The target is 50S ribosomal protein L7ae from Bacillota.

Target sequence: MNKVTNLIQLAYRAGKVAKGDSLLVSIQKSQAKLVLVSSLCGQNRMKKIQDKCTYYNVPYIVVEPSVLDDVSYKKMSAIAIVDSGFAKAIIEKMKG

Starting nanobody, numbered sequentially along the chain: QVQLQESGGGLVQAGDSLRLSCAASGRTSSLNNMGWFRQAPGKEREFVAGIRLSDGSTHYADFVKGRFTISRDNVKNTVYLQMNSLKPEDTAVYYCAATKLRVANPSVELYHYWGQGTQVTVSS

The two are predicted to dock like this:
């Protein structure tokens, strides 16, 4: 298991991941500190998320599906990290 | 791992053009995006223009659309910023930046590598 997915799993268990319908709300309410979107995410959803991230100045990274597939039992095509500490750690791990 | 070297800055008059160059060396095959940022005195560093290295697609900050063009030379691993119709408010240190990440918005914190910066000064 790669270290990025492990950090995302920890954030998920700590209640610091917004997904599904709450993802866009977290961006609008300035709770989202980092958004991760699978490269296989549908075009319409990706555009909607990207537009919101641009408007609200939230970092947005496209990731390989494997980064998100093992985070929870349910498949997620996009998530927001709603904690600055986790977001910073995840960015640093992704930068390498 | 990657070194970036900017050139082409200088002092010009409003309305003039300048061409900035950024040469990338080192492990450049791992890079996904390159771009230009700028920082004026007392302000935060801000995105100017970016290019995806895989397909050459470009994107620009709203304030520079139509005046600046980012381009690349795949053979030389060099990215250029052609700046036309320069205004005094374009005065800043311009930085080349590169990242291994697939970025959708060009947030400063997502870039790995930075050049030293080149001064562009536009007088009225």
């Amino acid at each position: 298991m790669n270290k990025v997915t492990n950090l995302i799993q920890l954030a998920y268990r700590a209640g610091k991941v917004a997904k599904g319908d709450s993802l866009l709300v977290s961006i609008q309410k300035s709770q989202a500190k980092l958004v991760l979107v699978s490269s296989l995410c549908g075009q319409n959803r990706m555009k909607k998320i990207q537009d919101k991230c641009t408007y609200y100045n939230v970092p947005y990274i496209v990731v390989e599906p494997s980064v998100l597939d093992d985070v929870s039992y349910k498949k997620m095509s996009a998530i927001a990290i709603v904690d600055s500490g986790f977001a910073k750690a995840i960015i640093e791990k992704m930068k390498g | 791992q990657v070194q970036l070297q900017e050139s082409g800055g200088g002092l010009v008059q409003a309305g003039d053009s300048l061409r900035l160059s950024c040469a990338a060396s080192g492990r450049t095959s791992s890079l996904n995006n390159m771009g230009w940022f700028r920082q004026a005195p007392g302000k935060e560093r801000e995105f100017v223009a970016g290019i995806r290295l895989s397909d050459g697609s470009t994107h620009y900050a709203d304030f520079v659309k139509g005046r600046f063009t980012i381009s690349r030379d795949n053979v030389k691993n060099t990215v250029y910023l052609q700046m036309n119709s320069l205004k005094p408010e374009d005065t800043a240190v311009y930085y080349c930046a590169a990242t291994k990440l697939r970025v959708a918005n060009p947030s400063v914190e997502l870039y790995h590598y930075w050049g030293q910066g080149t001064q562009v000064t536009v007088s009225s």

All structures here are predicted, and each reported effect rests on a computed assessment of the interface, not on measurement.

With tryptophan in place of Lys100, in the nanobody's CDR3 loop, the design ranks worse than the starting one. The lysine only grazes target Lys95, and the variant cannot be placed reliably on the target. So light a contact does not explain the drop, though a rigid indole may be harder to accommodate than a flexible chain. The starting sequence remains the working design.

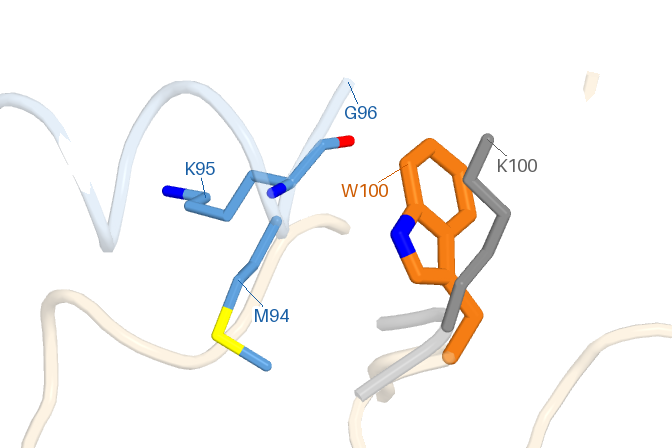
Tryptophan (orange) in place of Lys100 (gray), with target residues Met94, Lys95 and Gly96 (blue). In every panel, a dashed line is a polar contact in that particular model; the text goes by what most predictions agree on, which may be fewer bonds.

The next design has asparagine in place of Ala104, arginine in place of Leu110 and glycine in place of Tyr111, all in CDR3, and ranks far worse, with no dependable binding geometry. In the working design, Ala104 rests against target Gln50 and Tyr60 and shares a backbone hydrogen bond with the latter. Leu110 covers target Pro59, Ile61 and Ile91, while the Tyr111 backbone bonds to target Lys95. A charge on that nonpolar patch is a plausible cost, but the replacements cannot be judged separately, and none is kept.

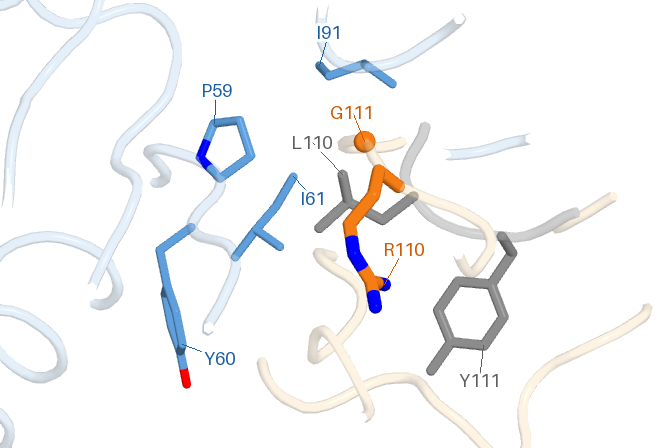
Arginine in place of Leu110 and glycine in place of Tyr111, with target Pro59, Tyr60, Ile61 and Ile91.

Proline in place of Ser107 ranks far worse and is dropped. This CDR3 serine lies at the margin of the interface, just brushing target Asn57 and Pro59, and the variant yields no trustworthy complex. Proline removes a backbone NH and restricts the chain, so the cause may lie in the shape of the loop.

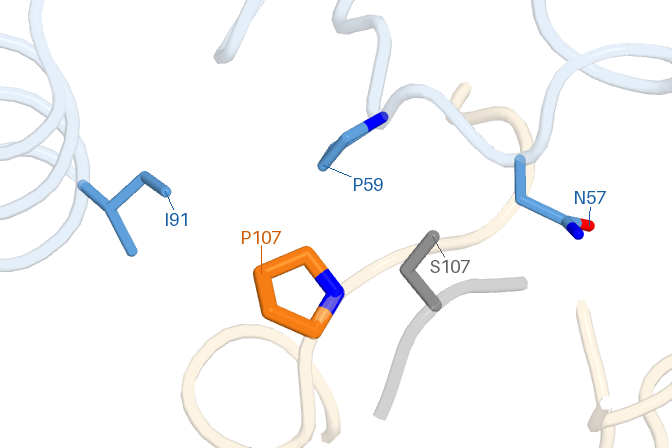
Proline in place of Ser107, with target Asn57, Pro59 and Ile91.

Valine in place of Leu110 leaves the ranking about the same. The shorter side chain still meets target Ile61 and Ile91 but no longer reaches Pro59, and elsewhere nanobody His59 gains a hydrogen bond to target Gln50. Keeping an aliphatic group against the isoleucines may be what matters most here. The working design retains leucine.

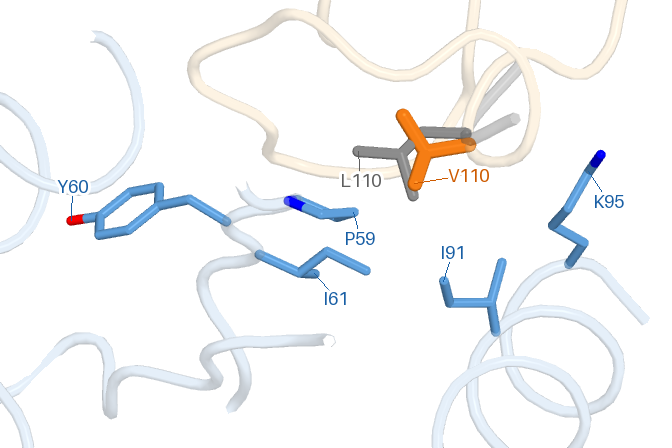
Valine in place of Leu110, with target Pro59, Tyr60, Ile61, Ile91 and Lys95.

The design with methionine in place of Leu101 ranks worse. This CDR3 leucine lies against Met94 in the target's C-terminal helix, whereas the variant's position on the target is uncertain. Both side chains are hydrophobic, which suggests that leucine's compact, branched shape matters as well. Leu101 stays.

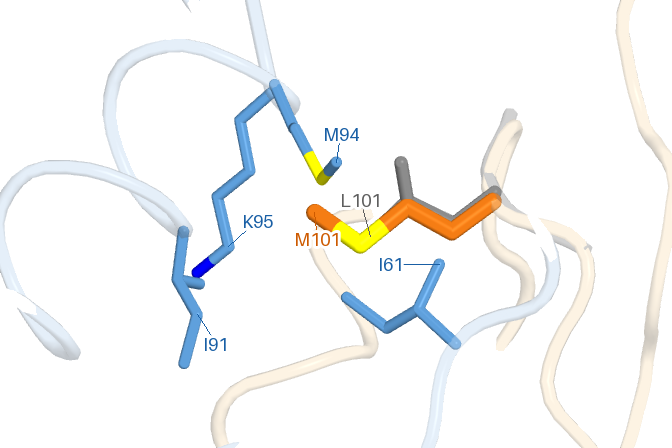
Methionine in place of Leu101, with target Ile61, Ile91, Met94 and Lys95.

Valine in place of Leu101, tryptophan in place of Ala104 and phenylalanine in place of Asn105 together rank far worse. No reliable arrangement is predicted to succeed the old one, in which Leu101 meets target Met94, Ala104 sits on target Gln50 and Tyr60, and Asn105 touches target Pro59 and bonds to the backbone of Val58 and Tyr60. Phenylalanine cannot supply those hydrogen bonds, and tryptophan may crowd the space alanine occupies, but no single cause is isolated. The set is discarded.

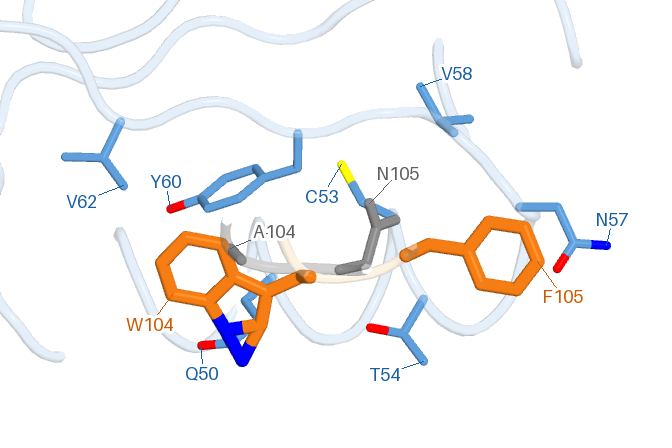
Tryptophan in place of Ala104 and phenylalanine in place of Asn105, with target Gln50, Cys53, Thr54, Asn57, Val58, Tyr60 and Val62.

With leucine in place of Tyr111, the design ranks better. Either residue hydrogen-bonds to target Lys95 through its own backbone, so the contacts do not account for the gain. An effect on the conformation of CDR3 is one possibility. Leu111 enters the working design.

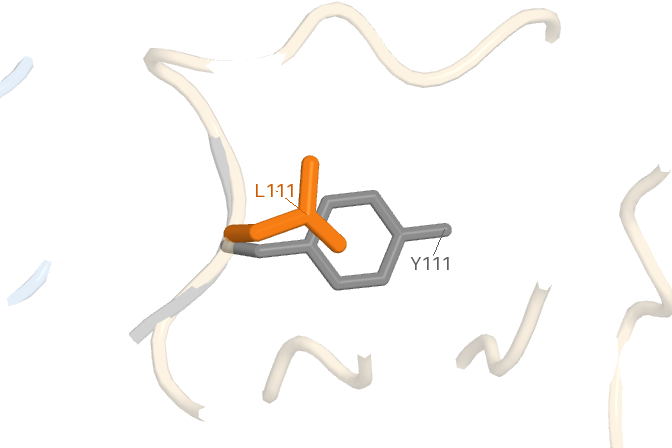
Leucine in place of Tyr111, with no target residue near enough to be drawn.

Glutamine in place of His112, near the end of CDR3, ranks better. Like histidine, it leans on target Lys95 and bonds to that residue's backbone. The differences appear elsewhere: nanobody Lys100 now packs against Lys95, and Leu101 extends its contact to target Ile61. The flexible amide may preserve the hydrogen bond while letting the loop settle closer. Gln112 is carried forward alongside Leu111.

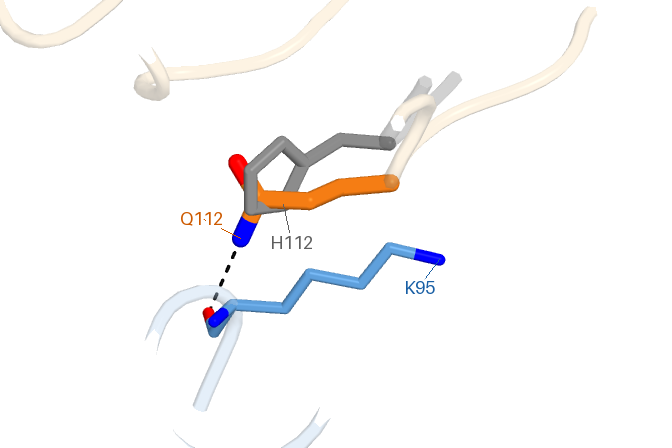
Glutamine in place of His112, with target Lys95.

A design combining serine in place of Ala104, phenylalanine in place of Leu110 and phenylalanine in place of Leu111 ranks worse. Ser104 bonds to the backbone of target Thr54 but gives up alanine's contacts with Gln50 and Tyr60. Phe110 keeps only target Pro59, leaving Ile61 and Ile91, and Phe111 loses the bond to target Lys95. The salt bridge from nanobody Arg102 to target Glu64 also disappears. Such widespread losses suggest a shifted loop, though they cannot be assigned to one replacement. The working design is unchanged.

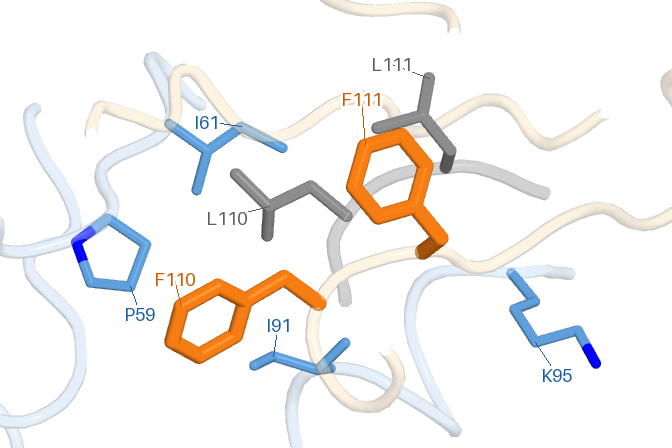
Phenylalanine in place of both Leu110 and Leu111, with target Pro59, Ile61, Ile91 and Lys95.

Proline in place of Ser107, now in the presence of Leu111 and Gln112, ranks far worse. The serine has only a glancing contact with target Pro59, yet the variant again lacks a credible docked structure. As a lone replacement, proline seems to disturb this loop in either background, and it is set aside.

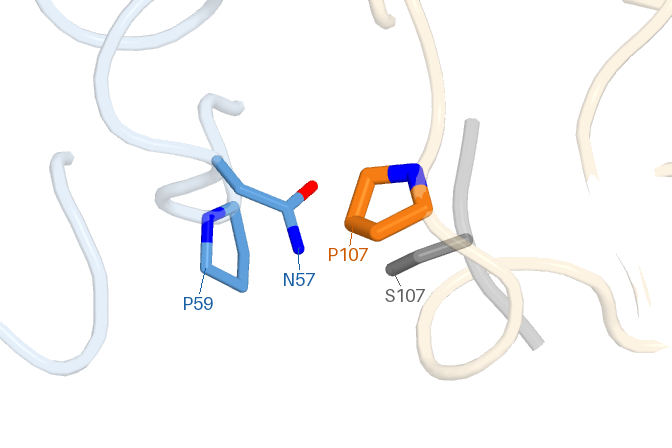
Proline in place of Ser107, with target Asn57 and Pro59.

With glutamine in place of Leu110, the design ranks worse and the nanobody sits differently on the target. Glutamine touches target Pro59 but loses leucine's contacts with Ile61 and Ile91. This is the converse of valine, which keeps the isoleucines and holds its rank. The comparison suggests that these nonpolar side chains, which offer an amide no hydrogen-bonding partner, are the important part of the patch. Leucine is retained.

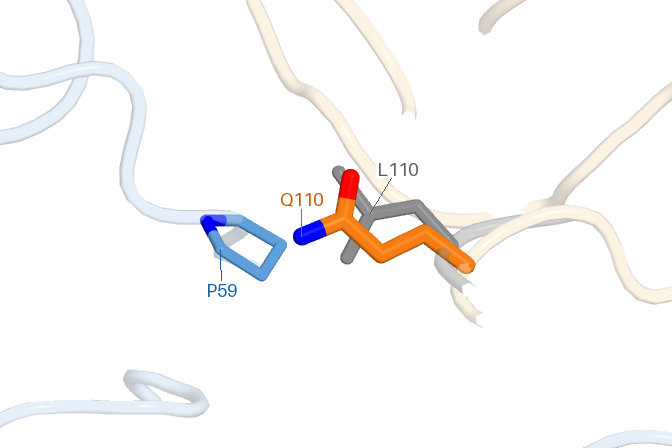
Glutamine in place of Leu110, with target Pro59 and the previous nanobody superposed on the new pose.

Arginine in place of Lys100, tyrosine in place of Pro106 and proline in place of Ser107 together rank better. Arg100 keeps the lysine's hydrogen bond to the backbone of target Lys95, though not its packing. Tyr106, like the proline before it, has no persistent target contact, while Pro107 now sits against target Pro59. Nearby, nanobody Asn105 regains a bond to the backbone of target Tyr60, and Ala104 loses its own.

Since Pro107 alone ranks far worse, its effect evidently depends on the accompanying replacements. Alone it creates consecutive prolines, whereas here the proline effectively moves one position along, which the loop may accommodate more easily. A contribution from Arg100 cannot be excluded. All three join the working design.

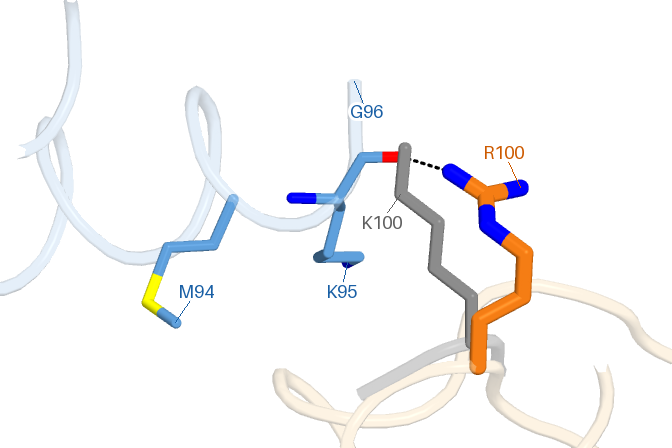
Arginine in place of Lys100, with target Met94, Lys95 and Gly96.

Aspartate in place of Ser57, in the nanobody's CDR2, ranks about level with the working design. Neither residue makes lasting contact with the target, so the added charge probably has little to act on. The replacement is not adopted.

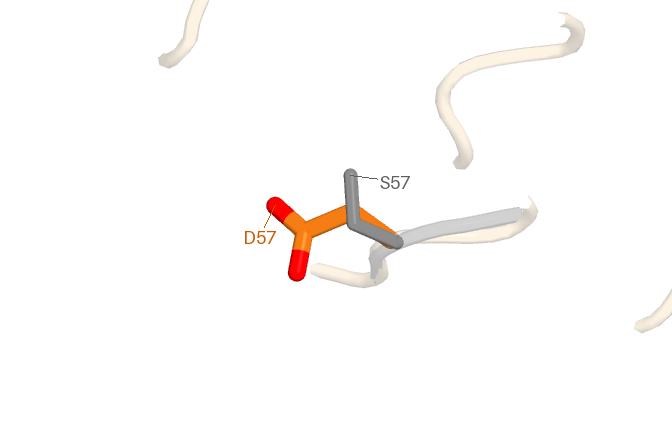
Aspartate in place of nanobody Ser57, with no target residue within drawing range.

The design with isoleucine in place of Leu101, glutamine in place of Asn105 and tryptophan in place of Leu110 ranks far worse, and its binding mode is unresolved. In the working design, Leu101 meets target Ile61 and Met94, Asn105 bonds to the backbone of target Cys53, Val58 and Tyr60, and Leu110 covers its nonpolar patch. Altered branching, a longer amide and a bulky ring could each spoil this fit. Their shares are unknown, and none is kept.

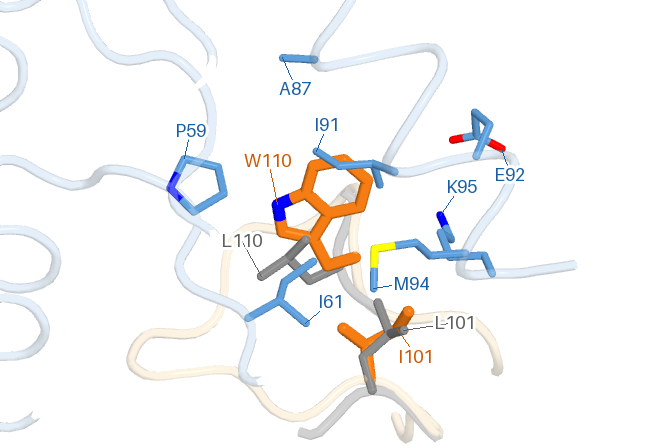
Tryptophan in place of Leu110 and isoleucine in place of Leu101, superposed on the earlier pose, with target Pro59, Ile61, Ala87, Ile91, Glu92, Met94 and Lys95.

Tyrosine in place of Ala104 ranks worse. It contacts the same target residues as alanine, Gln50 and Tyr60, but neighbouring Asn105 loses its bond to the Tyr60 backbone. The ring may nudge the loop away from the target's strand without finding new partners. Alanine stays.

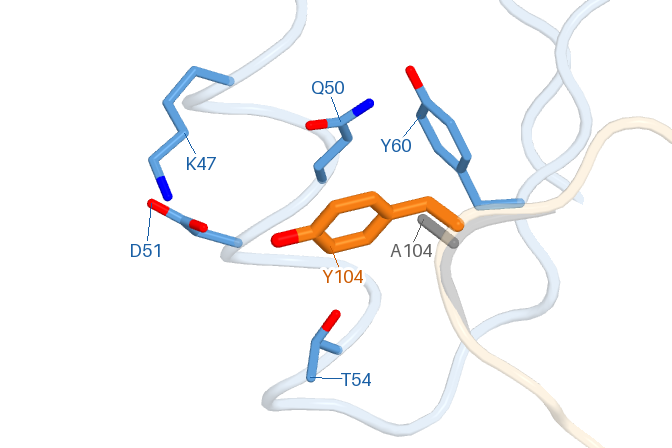
Tyrosine in place of Ala104, with target Lys47, Gln50, Asp51, Thr54 and Tyr60.

With isoleucine in place of Leu101, glutamine in place of Ala104 and glutamate in place of Leu110, the design ranks far worse and has no well-defined placement. The original residues pack against target Met94, Gln50 and Tyr60, and the patch around Ile61. Burying a carboxylate on that patch is likely to be costly, in keeping with the result for Gln110, though the other replacements may contribute. The set is not carried forward.

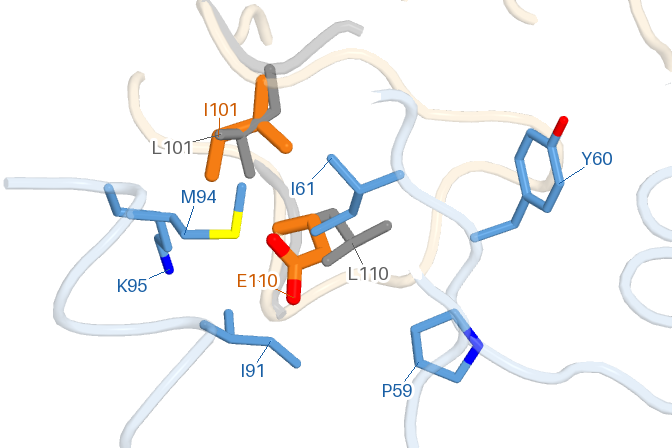
Glutamate in place of Leu110 and isoleucine in place of Leu101, superposed on the earlier pose, with target Pro59, Tyr60, Ile61, Ile91, Met94 and Lys95.

The best design overall carries Arg100, Tyr106, Pro107, Leu111 and Gln112. It ranks far better than the starting nanobody, and its interface is predicted with confidence.

Final sequence: QVQLQESGGGLVQAGDSLRLSCAASGRTSSLNNMGWFRQAPGKEREFVAGIRLSDGSTHYADFVKGRFTISRDNVKNTVYLQMNSLKPEDTAVYYCAATRLRVANYPVELLQYWGQGTQVTVSS

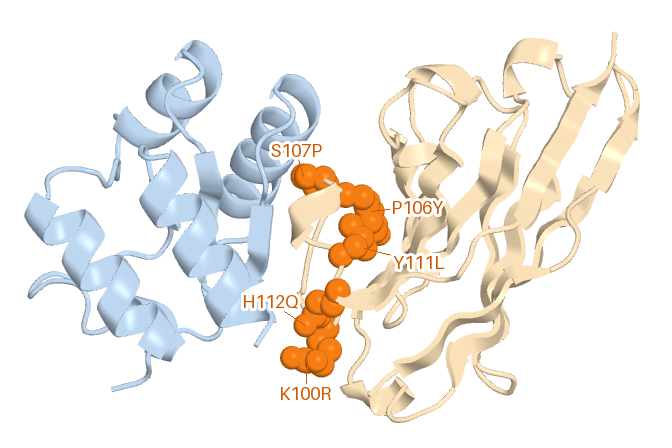
The final complex, with the target in pale blue, the nanobody in pale orange and the changed side chains as orange spheres.

The predictions favor a CDR3 that combines aliphatic packing with hydrogen bonds to the target's backbone. The hydrophobic surface of target Pro59, Ile61, Ile91 and Met94 suits leucine at nanobody positions 101 and 110, with valine tolerated at 110. Along the target's strand, nanobody Arg102 pairs with the Val62 backbone and forms a salt bridge with Glu64, although it is never itself varied. A small alanine at 104 fits against target Gln50 and Tyr60, and the short amide of Asn105 reaches the backbone of target Cys53, Val58 and Tyr60.

Target Lys95 is the other focus, engaged by the side chains of nanobody Arg100 and Gln112 and the backbones of Glu109 and Leu111. Glutamine is preferred to histidine at 112, and leucine to tyrosine at 111. Proline at 107, against target Pro59, is favored only in the company of Tyr106 and Arg100.

The predictions disfavor tryptophan at 100, methionine at 101, a large ring at 104, a polar side chain at 110 and consecutive prolines at 106 and 107. Designs with charged or aromatic residues at 110, or without Asn105, also rank worse, though that evidence comes only from combined replacements.